Variants of a minibinder against RNA polymerase subunit sigma-70

The starting design is a 64-residue minibinder whose three helices sit against a largely helical surface of RNA polymerase subunit sigma-70 from Bacteroidota. All structures and outcomes here are computed rather than measured, and real binding may differ.

Target sequence, possibly a single domain: MTDYSEFNDSELANLLKEGNQYAYTEIFERYKGLLYKHAFRLLNDQEEANDIIQDLFLTLWQKKAELSFRTSLSSYLYSAVRNRIFDLISHQKVASKYLNSIKVFVEQGDYITDEQVRGNELSRIIEKEIAALPPKMRKVFELSRQGELSYKEIGRQLNISDKTVKQQAYNAVKILKLKINSYLSLFPFL

Starting binder sequence: ENSDLQDILDKAAVRIIAAKSSGSASKEQLKEAYERFTEQSKAFSKIDPVDKDLPEFLEEILNQ

Predicted complex (target, then binder):
Amino acid sequence: MTDYSEFNDSELANLLKEGNQYAYTEIFERYKGLLYKHAFRLLNDQEEANDIIQDLFLTLWQKKAELSFRTSLSSYLYSAVRNRIFDLISHQKVASKYLNSIKVFVEQGDYITDEQVRGNELSRIIEKEIAALPPKMRKVFELSRQGELSYKEIGRQLNISDKTVKQQAYNAVKILKLKINSYLSLFPFL
Amino acid sequence: ENSDLQDILDKAAVRIIAAKSSGSASKEQLKEAYERFTEQSKAFSKIDPVDKDLPEFLEEILNQ
């Protein structure tokens, strides 16, 4: 008996392309909740989010032989949800729901005020927060961001284990995300 | 699961598309919003990977 939960996403996607219904079911079970959460965060409507997910998976099965993966299965599924939501909103079915959230930059043609964060200001804030990281963590983050060294190689350079490198890189990203999310809650960008 | 930064970008894109489809924003306002979206996406990519195809997809919708 084949345990499809043991297959990685790439294996499941190839099996789905061949018409394997058990691979399809495993993909559905693996992703249905995550994709629903994503759709609901964008639509704030349970019925619409469910409809998007159901239509996505129906289409995935119907067009499985035409699947082409330039990216991961996960990226494909998240993009497919997003694109369906964008199509829904483009046809003004739900546009009025979102008008209040967009008012900040379009109301009366007003200029964007200094209270609003601009992209170049956001980049400066991010670089400032990178520079403010604890020195060891900052060094790990900067080396990993360059993409030229594996975590093992970074560990050898810094005389620490690759597990410590992974943890320091993860912690750096977590700190930076918290700082940026906190800043954006006070100074909305879009 | 979608990252926090990507979720912010997705919500911003929804707002921009809604403004276009409702007619509540001028072409100049949509262009400025798109430029700010692209700058925000680039800034976020310094921290964590973001969907590099989203700005192009948004541009296609805005040019329809």

The binder's first helix lays Val14 and Ile17 against target Phe86 and Ile89, and its third adds Leu54 and Phe57 around the same phenylalanine. The second helix reaches another hydrophobic patch, which includes target Leu122, Ile126 and Ile180. Salt bridges border both patches. Each round mutates the baseline, the best design so far, and is compared with it.

In round 1, Arg36Pro+Ile47Thr gives a far poorer predicted binder. In the baseline, binder Arg36 rests on target Ile112, and binder Ile47 nestles among target Ile126, Leu176 and Ile180. The variant cannot be placed reliably on the target. Proline may disrupt the second helix, and threonine is small and polar for that hydrophobic site, so either could be responsible.

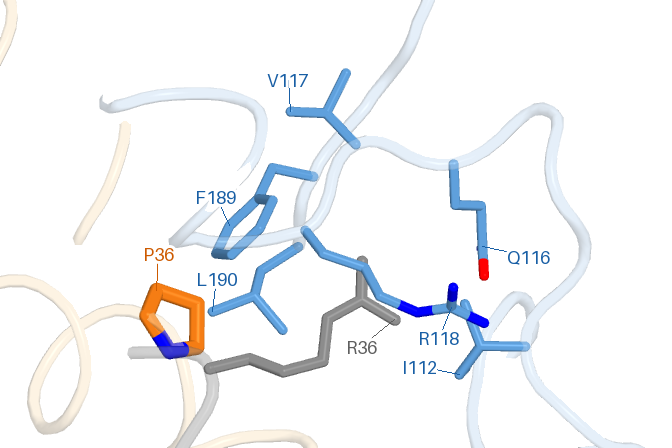
Arg36Pro near target Ile112, Arg118 and Phe189, with the old side chain gray, the new one orange and target residues blue. The close-ups each come from a single predicted structure, whose polar contacts are dashed; the discussion ignores those that don't recur across predictions.

Round 2 tries Lys11Arg+Ser21Gln in the first helix, and the prediction is about unchanged. Binder Lys11 lies against target Arg41 and Leu42, whereas arginine puts its positive charge close to that of Arg41. At binder position 21, the longer glutamine moves a hydrogen bond from the backbone of target Ile89 to that of Gln92 and touches target Val94. Neither mutation is kept.

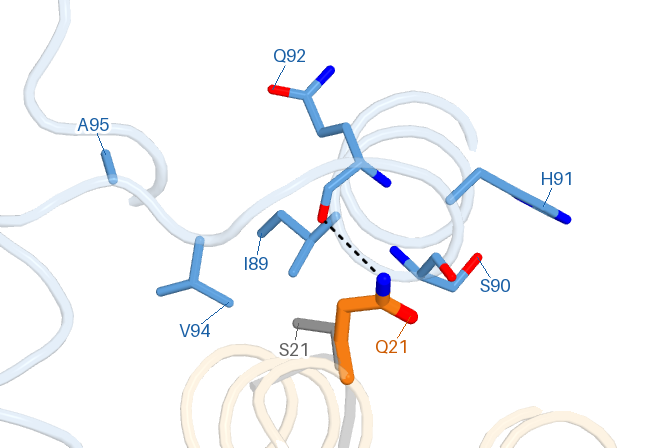
Ser21Gln beside target Ile89, Ser90, Gln92 and Val94.

Ala19Arg+Asp48His, in round 3, comes out behind in the prediction. Binder Ala19 fits against target Ile102, but the long, charged arginine only grazes target Leu99 and Leu190. In the loop after the second helix, His48 still touches target Lys177 without the salt bridge that aspartate makes. Both losses are plausible costs.

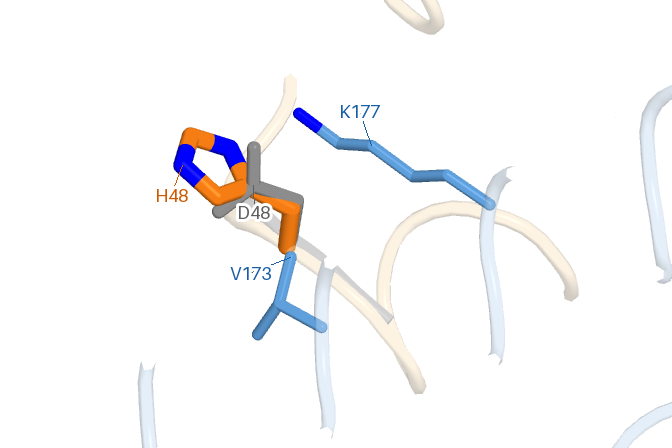
Asp48His with target Val173 and Lys177.

Round 4 pairs Asn2Ser+Phe44Glu and falls far behind in the prediction. Binder Asn2 ordinarily touches target Tyr78, and binder Phe44 meets target Leu122; no dependable arrangement emerges for the variant. Putting a carboxylate against a hydrophobic patch seems the likelier problem, although the two mutations are not tested apart.

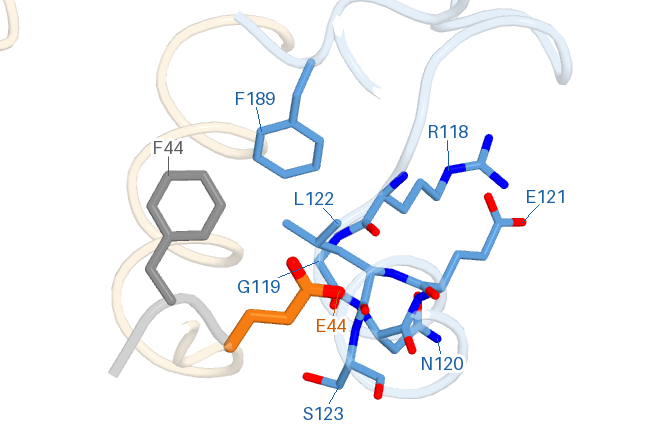
Phe44Glu near target Leu122, Ser123 and Phe189.

With Ser21Asn+Lys46Leu, round 5 finishes about level with the baseline. Binder Asn21 retains the hydrogen bond to the backbone of target Ile89 and adds one to that of Ser90. Binder position 46 exchanges its salt bridge to target Glu127 for packing against target Ser123 and Ile126. Elsewhere, the binder gains contacts with target Arg82 and loses some with Leu190. These trades may cancel, and the baseline stays.

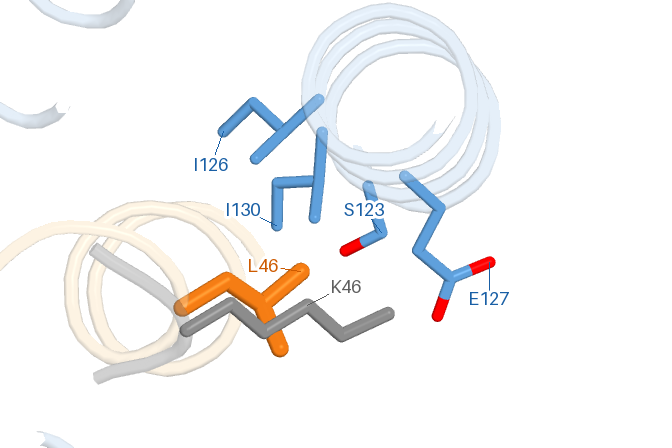
Lys46Leu alongside target Ser123, Ile126 and Glu127.

In round 6, Ile16Ser+Lys46Glu is a much poorer predicted binder, and its position on the target is uncertain. Serine removes the hydrophobic side chain that meets target Phe105, while glutamate turns an attraction to target Glu127 into a likely repulsion. Since round 5 tolerates losing that salt bridge, the charge reversal or the missing isoleucine is a better explanation than the lost bridge alone.

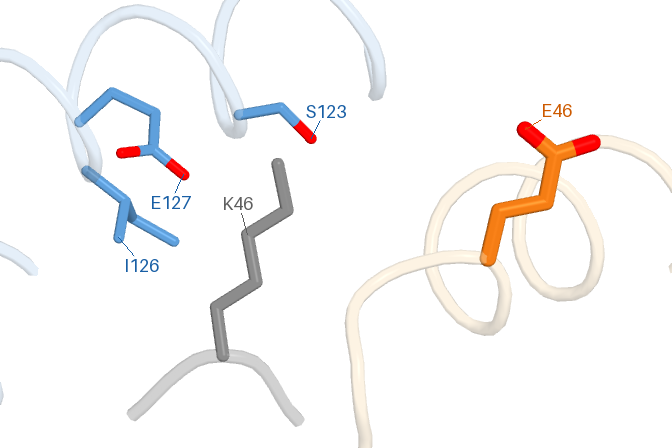
Lys46Glu alongside target Ser123, Ile126 and Glu127.

Round 7, Glu1Asp+Glu39Asp, makes little difference to the prediction. Both mutations shorten a side chain and preserve its charge. Binder residue 1 only brushes target Tyr78 in either form, and binder residue 39 gives up its contact with target Gly119. Neither contact appears critical, and the starting design remains the baseline.

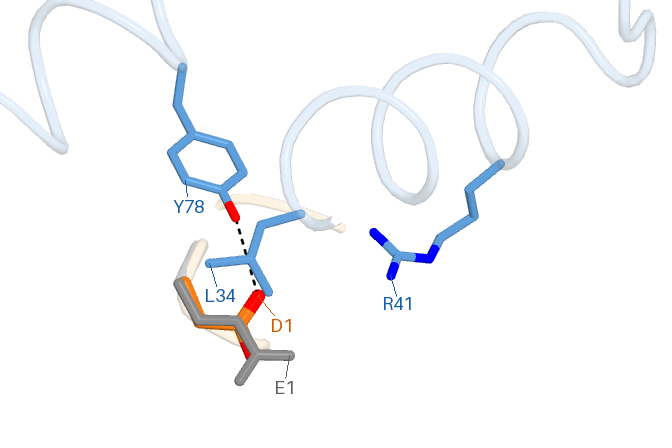
Glu1Asp near target Leu34, Arg41 and Tyr78.

Asp10Thr+Ala43Tyr puts round 8 far behind in the prediction. In the baseline, binder Asp10 hydrogen-bonds to target His38, and binder Ala43 sits close against target Leu122 and Ser123. The variant's modelled complex is too uncertain to show what replaces these contacts. Tyrosine may be too bulky there, while threonine removes a charge and is less suited to a helix.

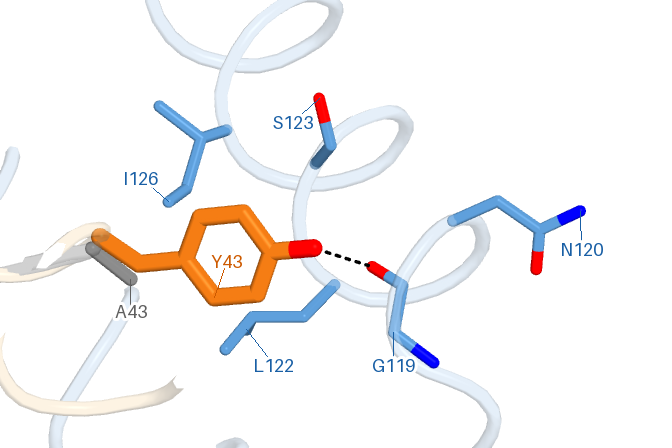
Ala43Tyr with target Leu122, Ser123 and Ile126.

Round 9 introduces Asn2Pro+Asp7Glu, which comes out ahead in the prediction. Binder Pro2 rests on target Tyr78, as asparagine does. In the first helix, Glu7 keeps the salt bridge to target Arg41 and also packs against that residue. Glutamate's longer reach and greater helix preference may help, as may proline's rigidity just before the helix. Both mutations enter the baseline.

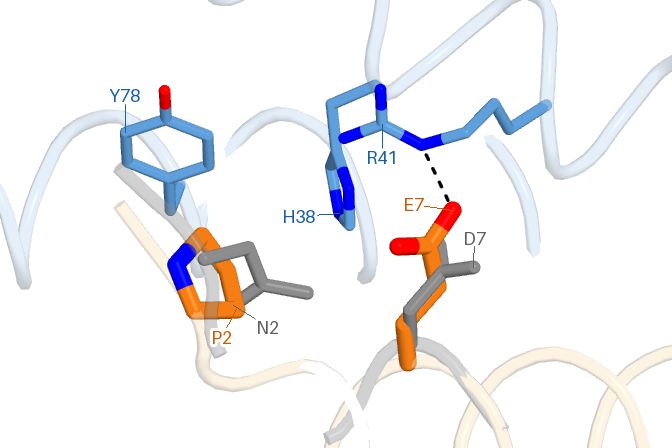
Asn2Pro+Asp7Glu with target His38, Arg41 and Tyr78.

In round 10, Asp10Trp+Val14Ile yields a poorer predicted binder. In the current baseline, binder Asp10 touches target Leu42 and forms a salt bridge with target Arg82. Tryptophan lies against target His38 and Arg82 but cannot pair charges. Binder Ile14 keeps valine's contacts and extends to target Ile85 and Tyr98. The wider contact brings no net benefit, perhaps because two enlarged side chains crowd one face of the helix.

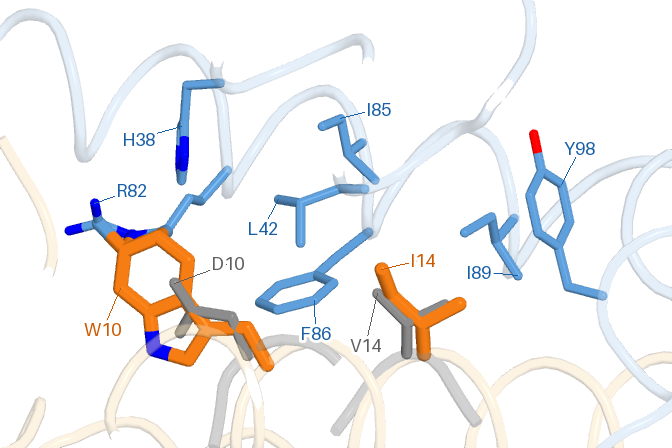
Asp10Trp+Val14Ile among target His38, Leu42, Arg82, Phe86 and Tyr98.

Phe44Ile+Asp48Glu leaves the prediction roughly where it stands in round 11. Binder Phe44 now packs against target Leu122, Ile180 and Leu184, a patch that isoleucine only skims, while binder Glu48 preserves the salt bridge to target Lys177. Set beside rounds 3 and 4, this suggests that hydrophobicity at position 44 and negative charge at 48 matter more than exact shape. The pair is not carried forward.

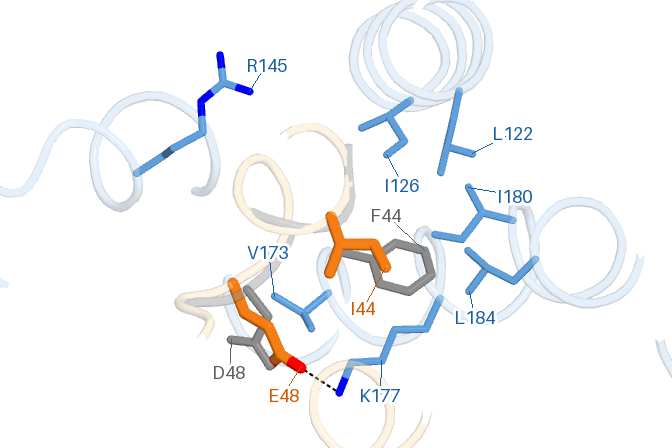
Phe44Ile+Asp48Glu with target Leu122, Lys177, Ile180 and Leu184.

Round 12 tests Ala43Leu+Phe57Ile, and the result is a better predicted binder. Binder Leu43 keeps alanine's contacts with target Leu122 and Ser123 and reaches Ile126 as well. In the third helix, Ile57 stays on target Phe86, where binder Ile61 joins it. A closer hydrophobic fit at either patch could account for the gain, and the baseline takes both mutations.

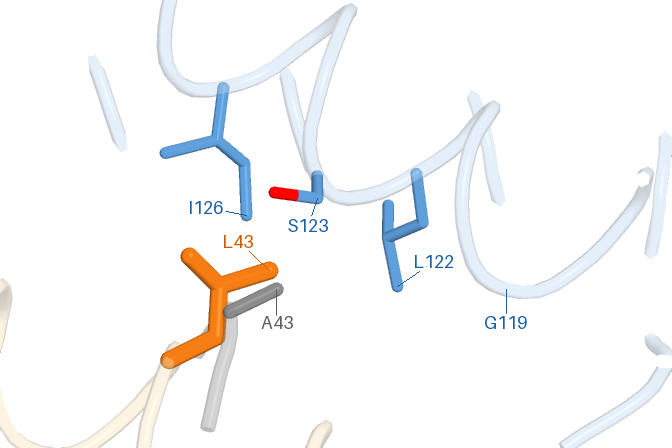
Ala43Leu with target Leu122, Ser123 and Ile126.

In round 13, Ser24Val+Ala33Thr is about even in the prediction. Neither original residue touches the target consistently in the baseline. Val24, in a binder loop, now meets target Ile102 and Val106, and Thr33, in the second helix, meets target Phe105. The contacts do not explain why this added packing brings no gain, and the baseline is retained.

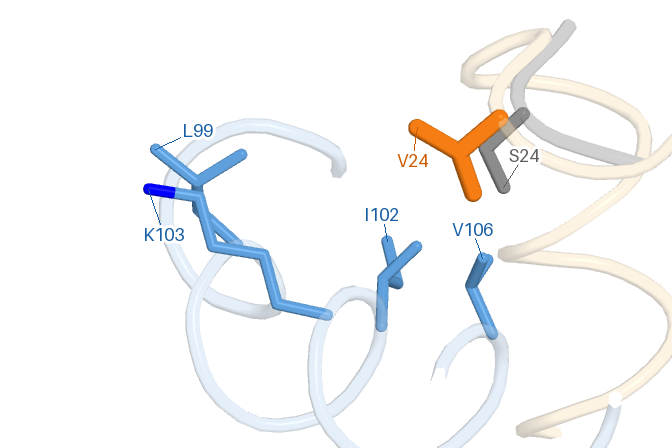
Ser24Val near target Leu99, Ile102 and Val106.

Asp10Phe+Arg36His, in round 14, is neither a better nor a poorer predicted binder. Binder Phe10 replaces the salt bridge to target Arg82 with packing on His38, Leu42 and Arg82, so an aromatic residue can be tolerated here. Binder position 36 leaves target Phe189 and hydrogen-bonds to target Asn120. The binder also shifts, losing the salt bridge between its Glu7 and target Arg41. Gains and losses may balance, and neither mutation is adopted.

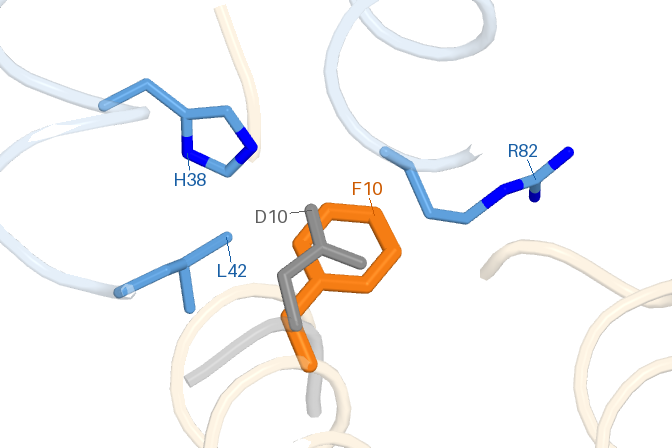
Asp10Phe among target His38, Leu42 and Arg82.

Round 15 makes Arg36Tyr+Leu43Ala and moves ahead in the prediction. Binder Tyr36 lies against target Phe187, whereas arginine touches Phe189, and the restored Ala43 relinquishes target Ile126. The binder settles differently, bringing its Ala12 onto target Phe187 and its Arg15 onto target Ile102. Aromatic packing is a plausible benefit, but the smaller residue at 43 may also permit the shift. Both mutations are kept.

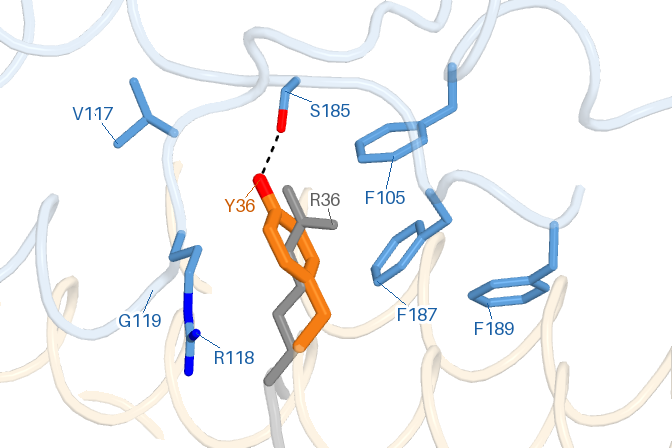
Arg36Tyr near target Phe105, Phe187 and Phe189.

The best design overall is that of round 15, a far better predicted binder than the start, with a confidently modelled interface. It differs from the start by Asn2Pro+Asp7Glu+Arg36Tyr+Phe57Ile.

Final binder sequence: EPSDLQEILDKAAVRIIAAKSSGSASKEQLKEAYEYFTEQSKAFSKIDPVDKDLPEILEEILNQ

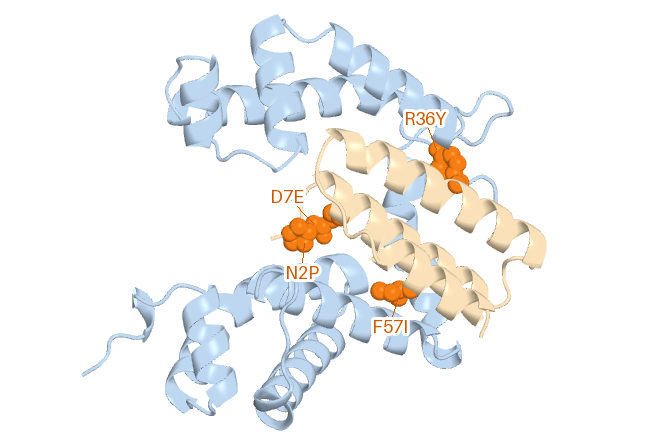
The final complex, with the target pale blue, the binder pale orange and side chains that differ from the start as orange spheres.

The predictions favor a binder that covers this target's hydrophobic patches with nonpolar side chains of fitting size. Binder Val14, Ile17, Leu54, Ile57 and Ile61 surround target Phe86. Binder Ile16, Tyr36 and Phe37 gather on target Phe187. Hydrophobic residues at binder positions 44 and 47 cover the patch around target Leu122, Ile126 and Ile180, with alanine or leucine at binder position 43. At the edges, the favored design sets proline against target Tyr78 and acidic residues at binder positions 7, 10 and 48 opposite target Arg41, Arg82 and Lys177, respectively, although the charge at 10 appears replaceable.

Because the mutations come in pairs, what to avoid is an inference. The predictions disfavor variants with polar or charged replacements at binder positions 16, 19, 44 or 47, proline within the second helix, an acid facing target Glu127, or no acid facing target Lys177. They also caution against excess bulk, such as tyrosine at binder position 43 or tryptophan at 10 combined with isoleucine at 14.